User: What chemical problem does this site on the ribonuclease P protein component pose for an 84-residue minibinder?
Target: MAVRCWHVVVPRAASVCLSESPVTQHGFPRQVRLLRPGDYRFVFDAPLVKVPLPELLLLARPNTLGHPRIGVIVSKKASKRAVHRNRFKRLVREFFRHNQASLPALDIICIARQDAMALDNPVLTRRLAKAFRKLNERYERTRSEG
Starting binder: QFDFSSSEFTEEMARELKRYYKEAKKEGPEAFKRALEHKVEGFESEGLKFLFRVMGIMIELRFSDEDAEDILDKALDIALELDQ

Predicted complex (target, then binder):
């Protein structure tokens, strides 16, 4: 009856036939990236899960692809130095590459906030781990209430 | 009504949207959400709809003005492409 938040991520054994996509590896191909304006609009139109931290924000919306996707937003105001913005993007992508198999089929936007640019790599990685753990917890709560 | 067919006008409207955001933030997220529920569906511009939804999220999450303006700058780029 109320299947408003159906879970496209099934037990791995059950989903293997339907999705043998790159999410079973540590790759970062284009199909796990949010590349088009419509991909970002999709999430912003109805972000089912929001995880605000001082350093970053995760917004996520379930997709029907059978695997997670990620996009990263870092404005020039967060840091005027391209090196710092590119470092943030690399760390998020690296974290996603290594953790995507444990993520539900969500389209995820990661937005850098000003406080993120001052963090060194180990600290930022711990904040990312916290953010994605909260993402999973909040998503599971939404599913169990549905 | 906003017209996203001109990039010059769109940038002026984005600056007006940032000013509007600061004023609407003072009223709180519930007031903003109610004001937009029927207005967004009536907009003809997909870019304008997108910008207002982004503002709603930032007001709900109580973003600082600096972070919100950063996000609105990126949202403007996306909005312009949605209207192309």
């Amino acid at each position: 009856m109320a299947v408003r938040c159906w879970h496209v991520v099934v037990p791995r054994a059950a989903s293997v036939c339907l999705s043998e996509s790159p999410v079973t590896q540590h790759g970062f191909p284009r199909q796990v990236r949010l590349l088009r304006p419509g991909d970002y609009r999709f999430v912003f139109d109805a972000p089912l899960v929001k995880v605000p931290l001082p350093e970053l924000l995760l917004l996520a919306r379930p997709n029907t692809l059978g695997h997670p996707r990620i996009g990263v937003i870092v404005s020039k105001k967060a840091s005027k130095r391209a090196v710092h913005r590119n470092r943030f993007k690399r760390l998020v992508r690296e974290f996603f590459r290594h953790n995507q198999a444990s993520l539900p089929a969500l389209d995820i936007i990661c937005i850098a906030r000003q406080d993120a640019m001052a963090l060194d790599n180990p600290v930022l990685t711990r904040r990312l781990a916290k953010a994605f753990r909260k993402l999973n917890e909040r998503y599971e709560r939404t599913r169990s209430e549905g | 009504q906003f017209d996203f067919s001109s990039s010059e006008f769109t940038e002026e409207m984005a600056r007006e949207l940032k000013r509007y955001y600061k004023e609407a933030k003072k009223e709180g997220p519930e007031a903003f959400k109610r004001a937009l529920e029927h207005k967004v569906e009536g907009f003809e511009s997909e870019g304008l709809k997108f910008l207002f939804r982004v503002m709603g999220i930032m007001i709900e999450l109580r973003f600082s003005d600096e972070d919100a303006e950063d996000i609105l700058d990126k949202a403007l780029d996306i909005a312009l492409e949605l209207d192309q």

Advisor: The site mixes hydrophobic side chains with charged, mostly basic ones, so a binder must cover greasy patches while accommodating the charges beside them. All structures and binding changes here come from computation, not the lab.

User: The binder's loop residue Phe63 rests on target Leu57. Is F63Y an upgrade?

Advisor: More of a predicted sidegrade, so the starting design remains the current lead. Tyr63 lies against target Arg113 instead, perhaps trading one contact for a comparable one.

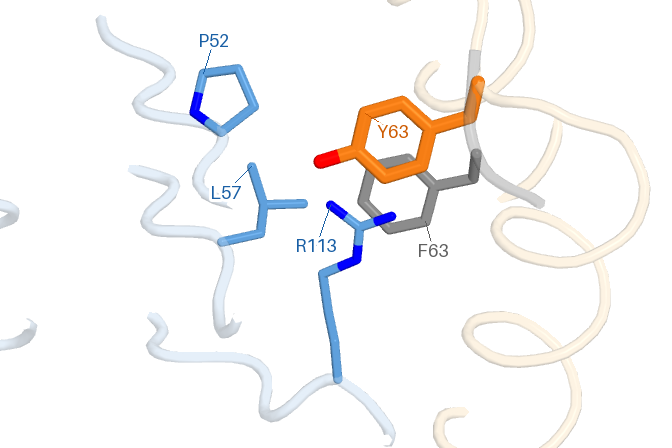
F63Y near target Pro52, Leu57 and Arg113, with the old side chain gray, the new one orange and target residues blue. Dashes in these pictures mark polar contacts in a single prediction; the discussion ignores those that don't recur across predictions.

User: Binder Val54, in helix 3, touches target Phe44. Will the V54Q mutant bind worse?

Advisor: Yes, far worse in the prediction, which finds no reliable placement for it. A longer, polar side chain probably fits badly against that aromatic ring.

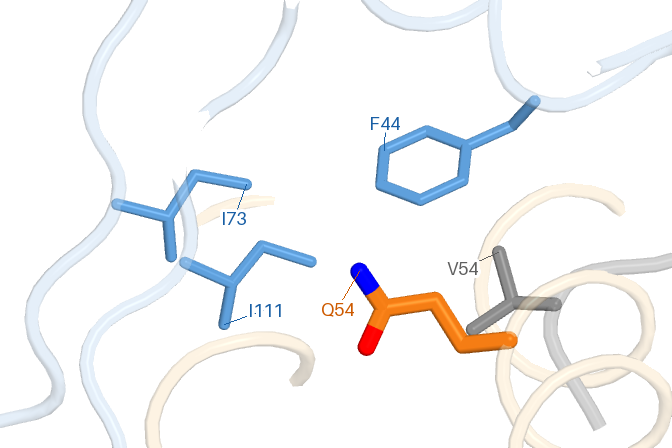
V54Q with target Phe44, Ile73 and Ile111.

User: Binder Arg53 forms a salt bridge with target Asp45, and Leu82 in helix 4 contacts target Pro37 and Arg41. My colleague thinks R53E with L82I binds more poorly than the current lead. Is that true?

Advisor: The prediction agrees with your colleague, and leaves the docking uncertain. Putting an acid opposite Asp45 is a plausible cause, but this mutant cannot separate the two substitutions.

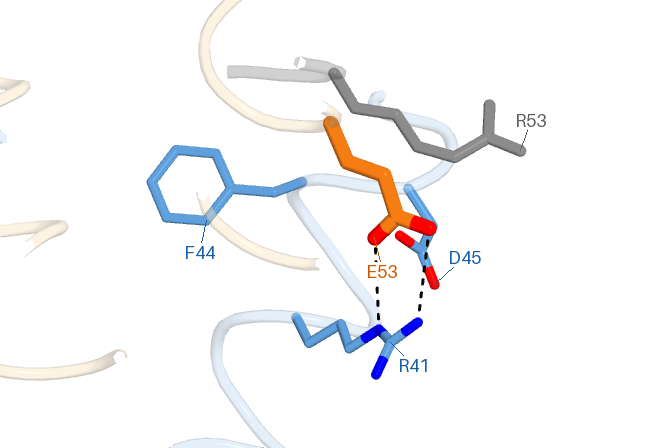
R53E with target Arg41, Phe44 and Asp45.

User: Binder Leu61, in helix 3, sits against target Pro52 and Leu57. Is L61F an upgrade?

Advisor: Yes, a large predicted upgrade, and it becomes the current lead. Phe61 keeps those contacts, reaches target Lys50, and hydrogen-bonds through its backbone to target Arg113. Binder Phe50 also gains target Tyr40, and Arg53 gains target Phe44. The broader ring probably fills this patch better and settles the whole helix.

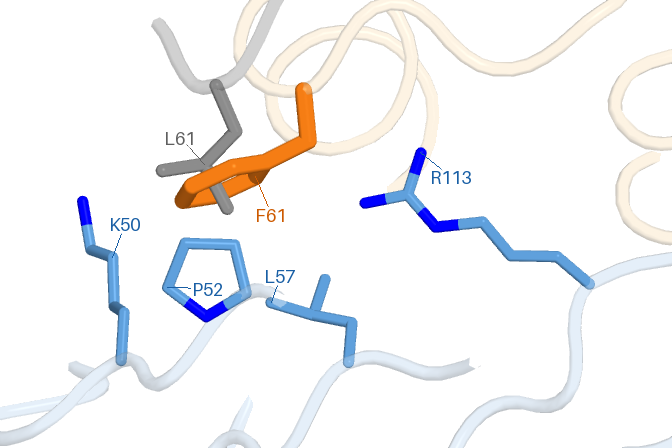
L61F with target Lys50, Pro52, Leu57 and Arg113.

User: With Phe61 now covering target Lys50, Pro52 and Leu57, will F61A bind worse?

Advisor: Yes, predicted binding weakens. Ala61 retains Leu57 and the backbone hydrogen bond, but a methyl group seems too small to cover the rest. A new salt bridge from binder Glu69 to target Lys77 does not make up the difference.

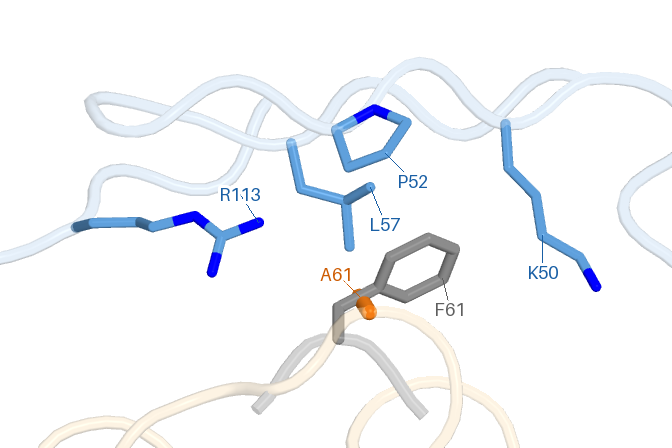
F61A with target Lys50, Pro52, Leu57 and Arg113.

User: In the current lead, Phe63 contacts target Leu57, Ile111 and Arg113. Is my colleague right that F63N binds more poorly?

Advisor: Yes, much more poorly, as modelled. Asn63 hydrogen-bonds to Arg113, but the hydrophobic contacts vanish and the binder shifts. That bond is apparently a poor substitute for the ring.

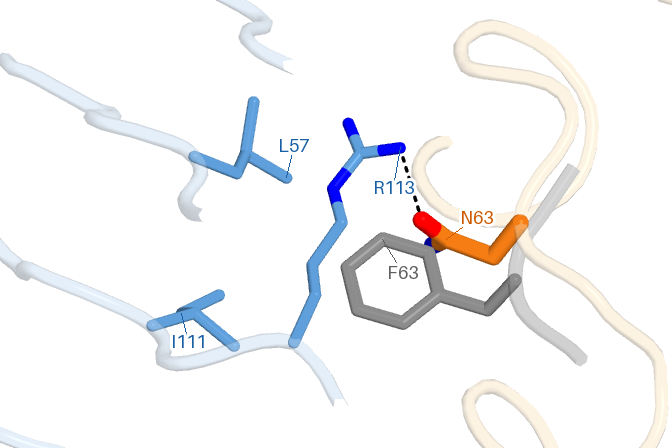
F63N with target Leu57, Ile111 and Arg113.

User: Binder Phe50, in helix 3, nestles against target Tyr40, Arg41 and Phe44. Is F50R an upgrade?

Advisor: No, a large predicted downgrade, with no dependable binding arrangement. Arginine likely loses the aromatic fit while bringing positive charge close to Arg41.

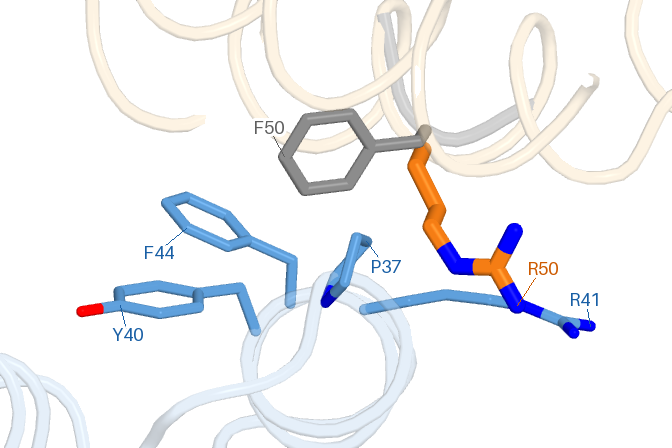
F50R laid onto the earlier design's pose, with target Pro37, Tyr40, Arg41 and Phe44.

User: Binder Phe61 spans target Lys50, Pro52 and Leu57, while Lys74 in helix 4 touches target Ile73. Will F61L with K74R bind worse?

Advisor: Yes, it is predicted to. Arg74 still touches Ile73, but Leu61 holds only Leu57. Binder Phe50 loses target Tyr40 and Phe63 loses target Ile111, although Asp67 gains a salt bridge with target Arg113. Given the earlier L61F result, the missing ring is the likelier cause, though K74R may contribute.

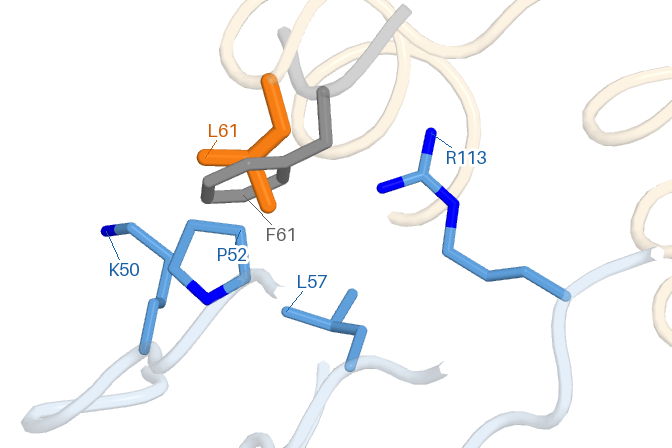
F61L with target Lys50, Pro52, Leu57 and Arg113.

User: Back at binder Phe50, beside target Tyr40, Arg41 and Phe44, my colleague expects F50E to weaken binding. Your opinion?

Advisor: The prediction sides with your colleague, by a wide margin, and cannot place this mutant confidently. Glutamate could in principle pair with Arg41, yet both charges fare badly here, suggesting that the hydrophobic ring is what matters.

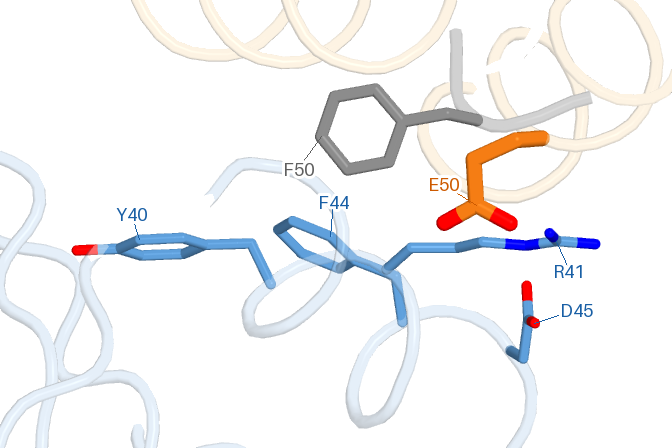
F50E with target Tyr40, Arg41, Phe44 and Asp45.

User: Binder Phe63 touches target Leu57, Ile111 and Arg113. Asp67 touches target Arg113 and Gln114, hydrogen-bonding to the latter's backbone. Is F63A with D67E an upgrade?

Advisor: No, the computed downgrade is large. Ala63 makes no lasting contact, while Glu67 forms a salt bridge with Arg113 but lets go of Gln114. Losing the ring would fit the F63N result, but either substitution could be costly.

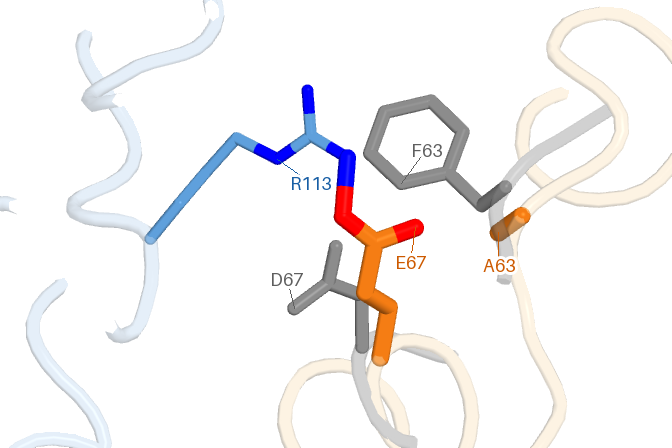
F63A and D67E near target Arg113, with the old binder laid onto the new pose.

User: Will F63D, replacing that same ring against target Leu57, Ile111 and Arg113, bind worse?

Advisor: Yes, far worse by prediction, with no trustworthy pose. Despite the nearby arginine, a short carboxylate is probably ill-suited to covering leucine and isoleucine. Only the aromatic substitution, tyrosine, holds its ground here.

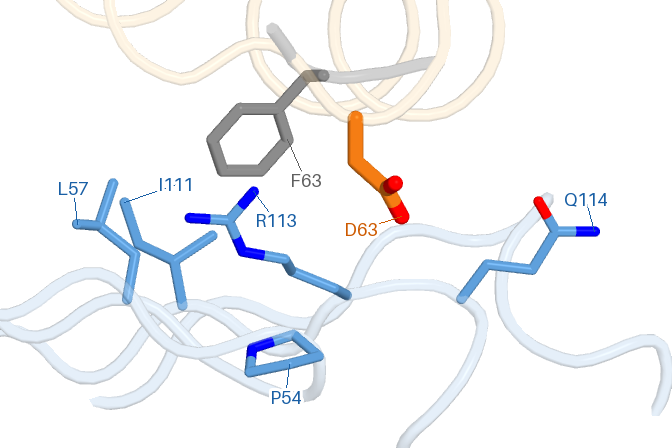
F63D with target Pro54, Leu57, Ile111, Arg113 and Gln114.

User: Binder Arg53 touches target Phe44 and pairs with Asp45. Does R53E alone bind more poorly, as my colleague thinks?

Advisor: Yes, according to the prediction. Glu53 stays against Asp45 and loses Phe44, so repulsion probably replaces the salt bridge. This substitution could thus account for the earlier result with L82I.

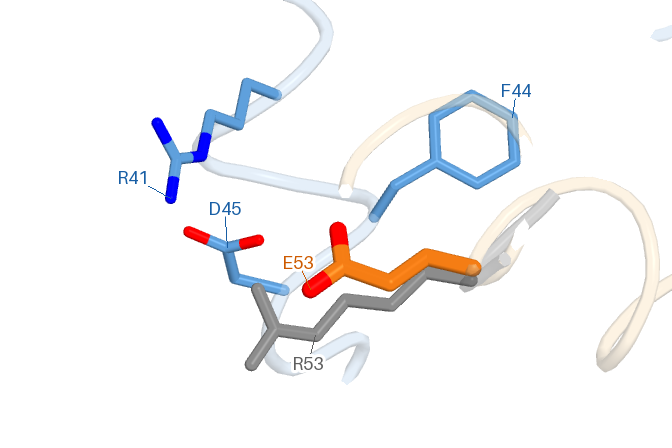
R53E with target Arg41, Phe44 and Asp45.

User: Binder Glu46, in helix 3, forms a salt bridge with target Arg41, and Lys74 touches target Ile73. Is E46P with K74Q an upgrade?

Advisor: Yes, a predicted upgrade, and both enter the current lead. Pro46 only grazes Arg41, and Gln74 brushes target Val74, Ser75 and Lys76. Binder Asp67 gains a hydrogen bond to Ser75, and Asp70 gains one to the Lys76 backbone. Removing a positive charge may let helix 4 settle against this basic stretch, but neither substitution can be credited alone.

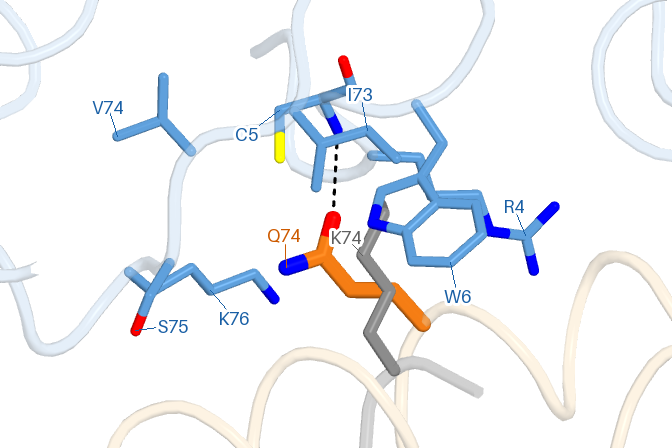
K74Q with nearby target residues, including Ile73, Val74, Ser75 and Lys76.

User: Binder Leu80, in helix 4, has no consistent contact with the target. Will L80K bind worse?

Advisor: No, it is predicted to bind better and joins the current lead. Lys80 also stays clear of the target, so contacts do not explain the gain.

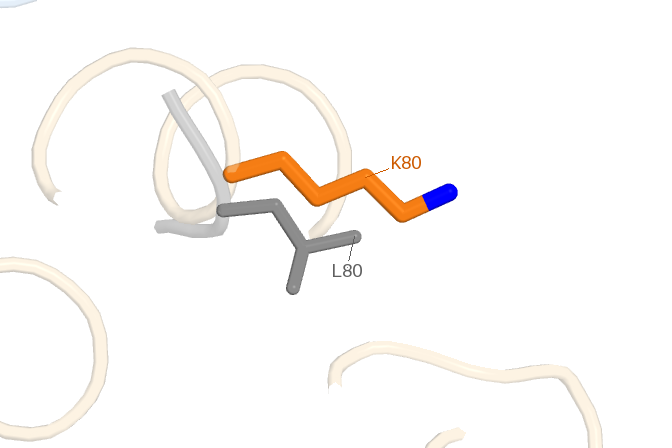
L80K, with no target residue close enough to be drawn.

User: Binder Asp70 lies along target Ser75, Lys76 and Lys77, hydrogen-bonding to Ser75 and the Lys76 backbone. My colleague suspects D70S binds more poorly. Is that so?

Advisor: No, predicted binding is comparable, and the current lead keeps Asp70. Ser70 preserves the hydrogen bonds, suggesting that they matter more here than the negative charge.

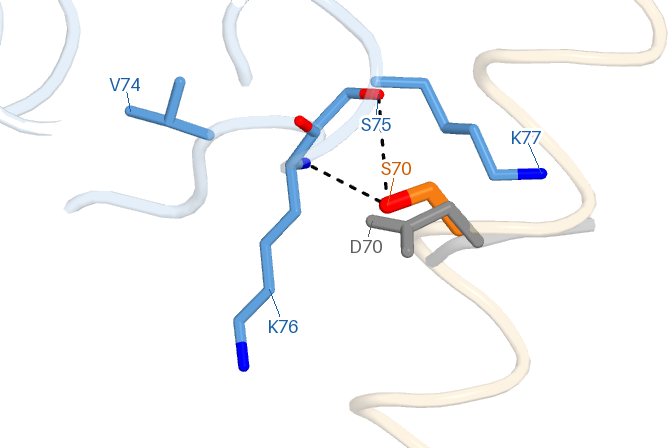
D70S with target Val74, Ser75, Lys76 and Lys77.

User: Binder Glu60 forms a salt bridge with target Lys50, while Phe61 contacts target Lys50, Pro52 and Leu57. Is E60K with F61L an upgrade?

Advisor: No, a large predicted downgrade, with no convincing docked structure. Lys60 would presumably repel Lys50, and leucine gives up the ring's coverage, but their shares cannot be separated.

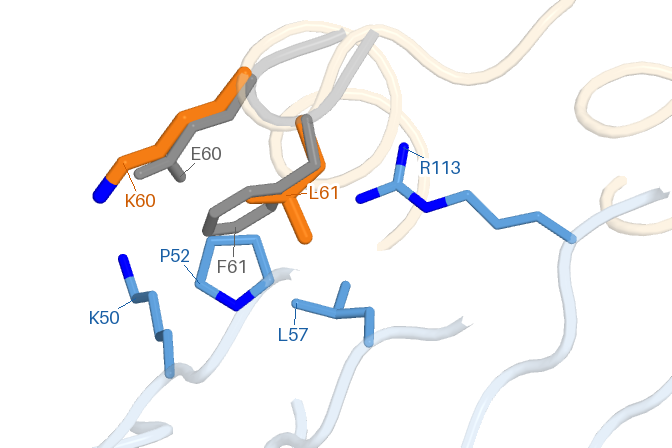
E60K and F61L laid onto the earlier design's pose, with target Lys50, Pro52, Leu57 and Arg113.

User: Which design comes out best overall?

Advisor: The one carrying E46P, L61F, K74Q and L80K. It is predicted to bind far better than the starting design, with a confidently modelled interface.
Final binder: QFDFSSSEFTEEMARELKRYYKEAKKEGPEAFKRALEHKVEGFESPGLKFLFRVMGIMIEFRFSDEDAEDILDQALDIAKELDQ

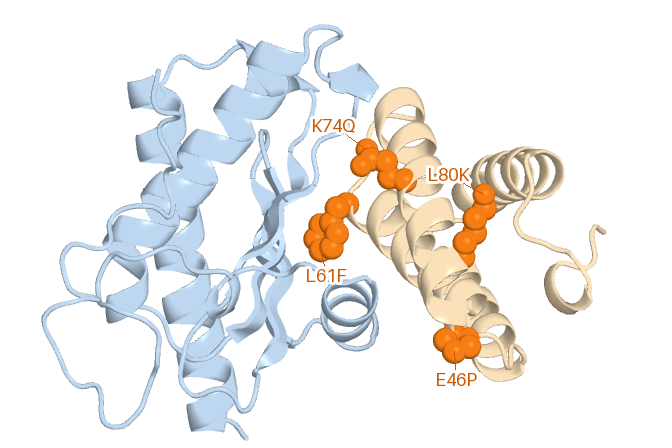
The final complex, with the target pale blue, the binder pale orange and side chains that differ from the start as orange spheres.

User: What does this target want from a binder?

Advisor: The predictions favor hydrophobic anchors with polar partners around them. Binder Phe50 and Val54 cover the patch around target Phe44. Phe61 suits target Lys50, Pro52 and Leu57 better than leucine or alanine, and position 63 favors an aromatic ring near target Leu57, Ile111 and Arg113.

Around these, binder Arg53 supplies a positive charge for target Asp45, and Glu60 pairs with target Lys50, though Glu60 is never changed alone. In helix 4, Asp67, Asp70 and Gln74 hydrogen-bond along target Val74 to Lys76, with serine also acceptable at 70. Binder Ile78 and Leu82 cover target Pro37. Pro46 is favored only as part of a pair with Gln74, and Lys80 for reasons the contacts leave open.

The predictions argue against charge at binder position 50, glutamine at 54, smaller side chains at 61, small polar ones at 63, and an acid facing target Asp45.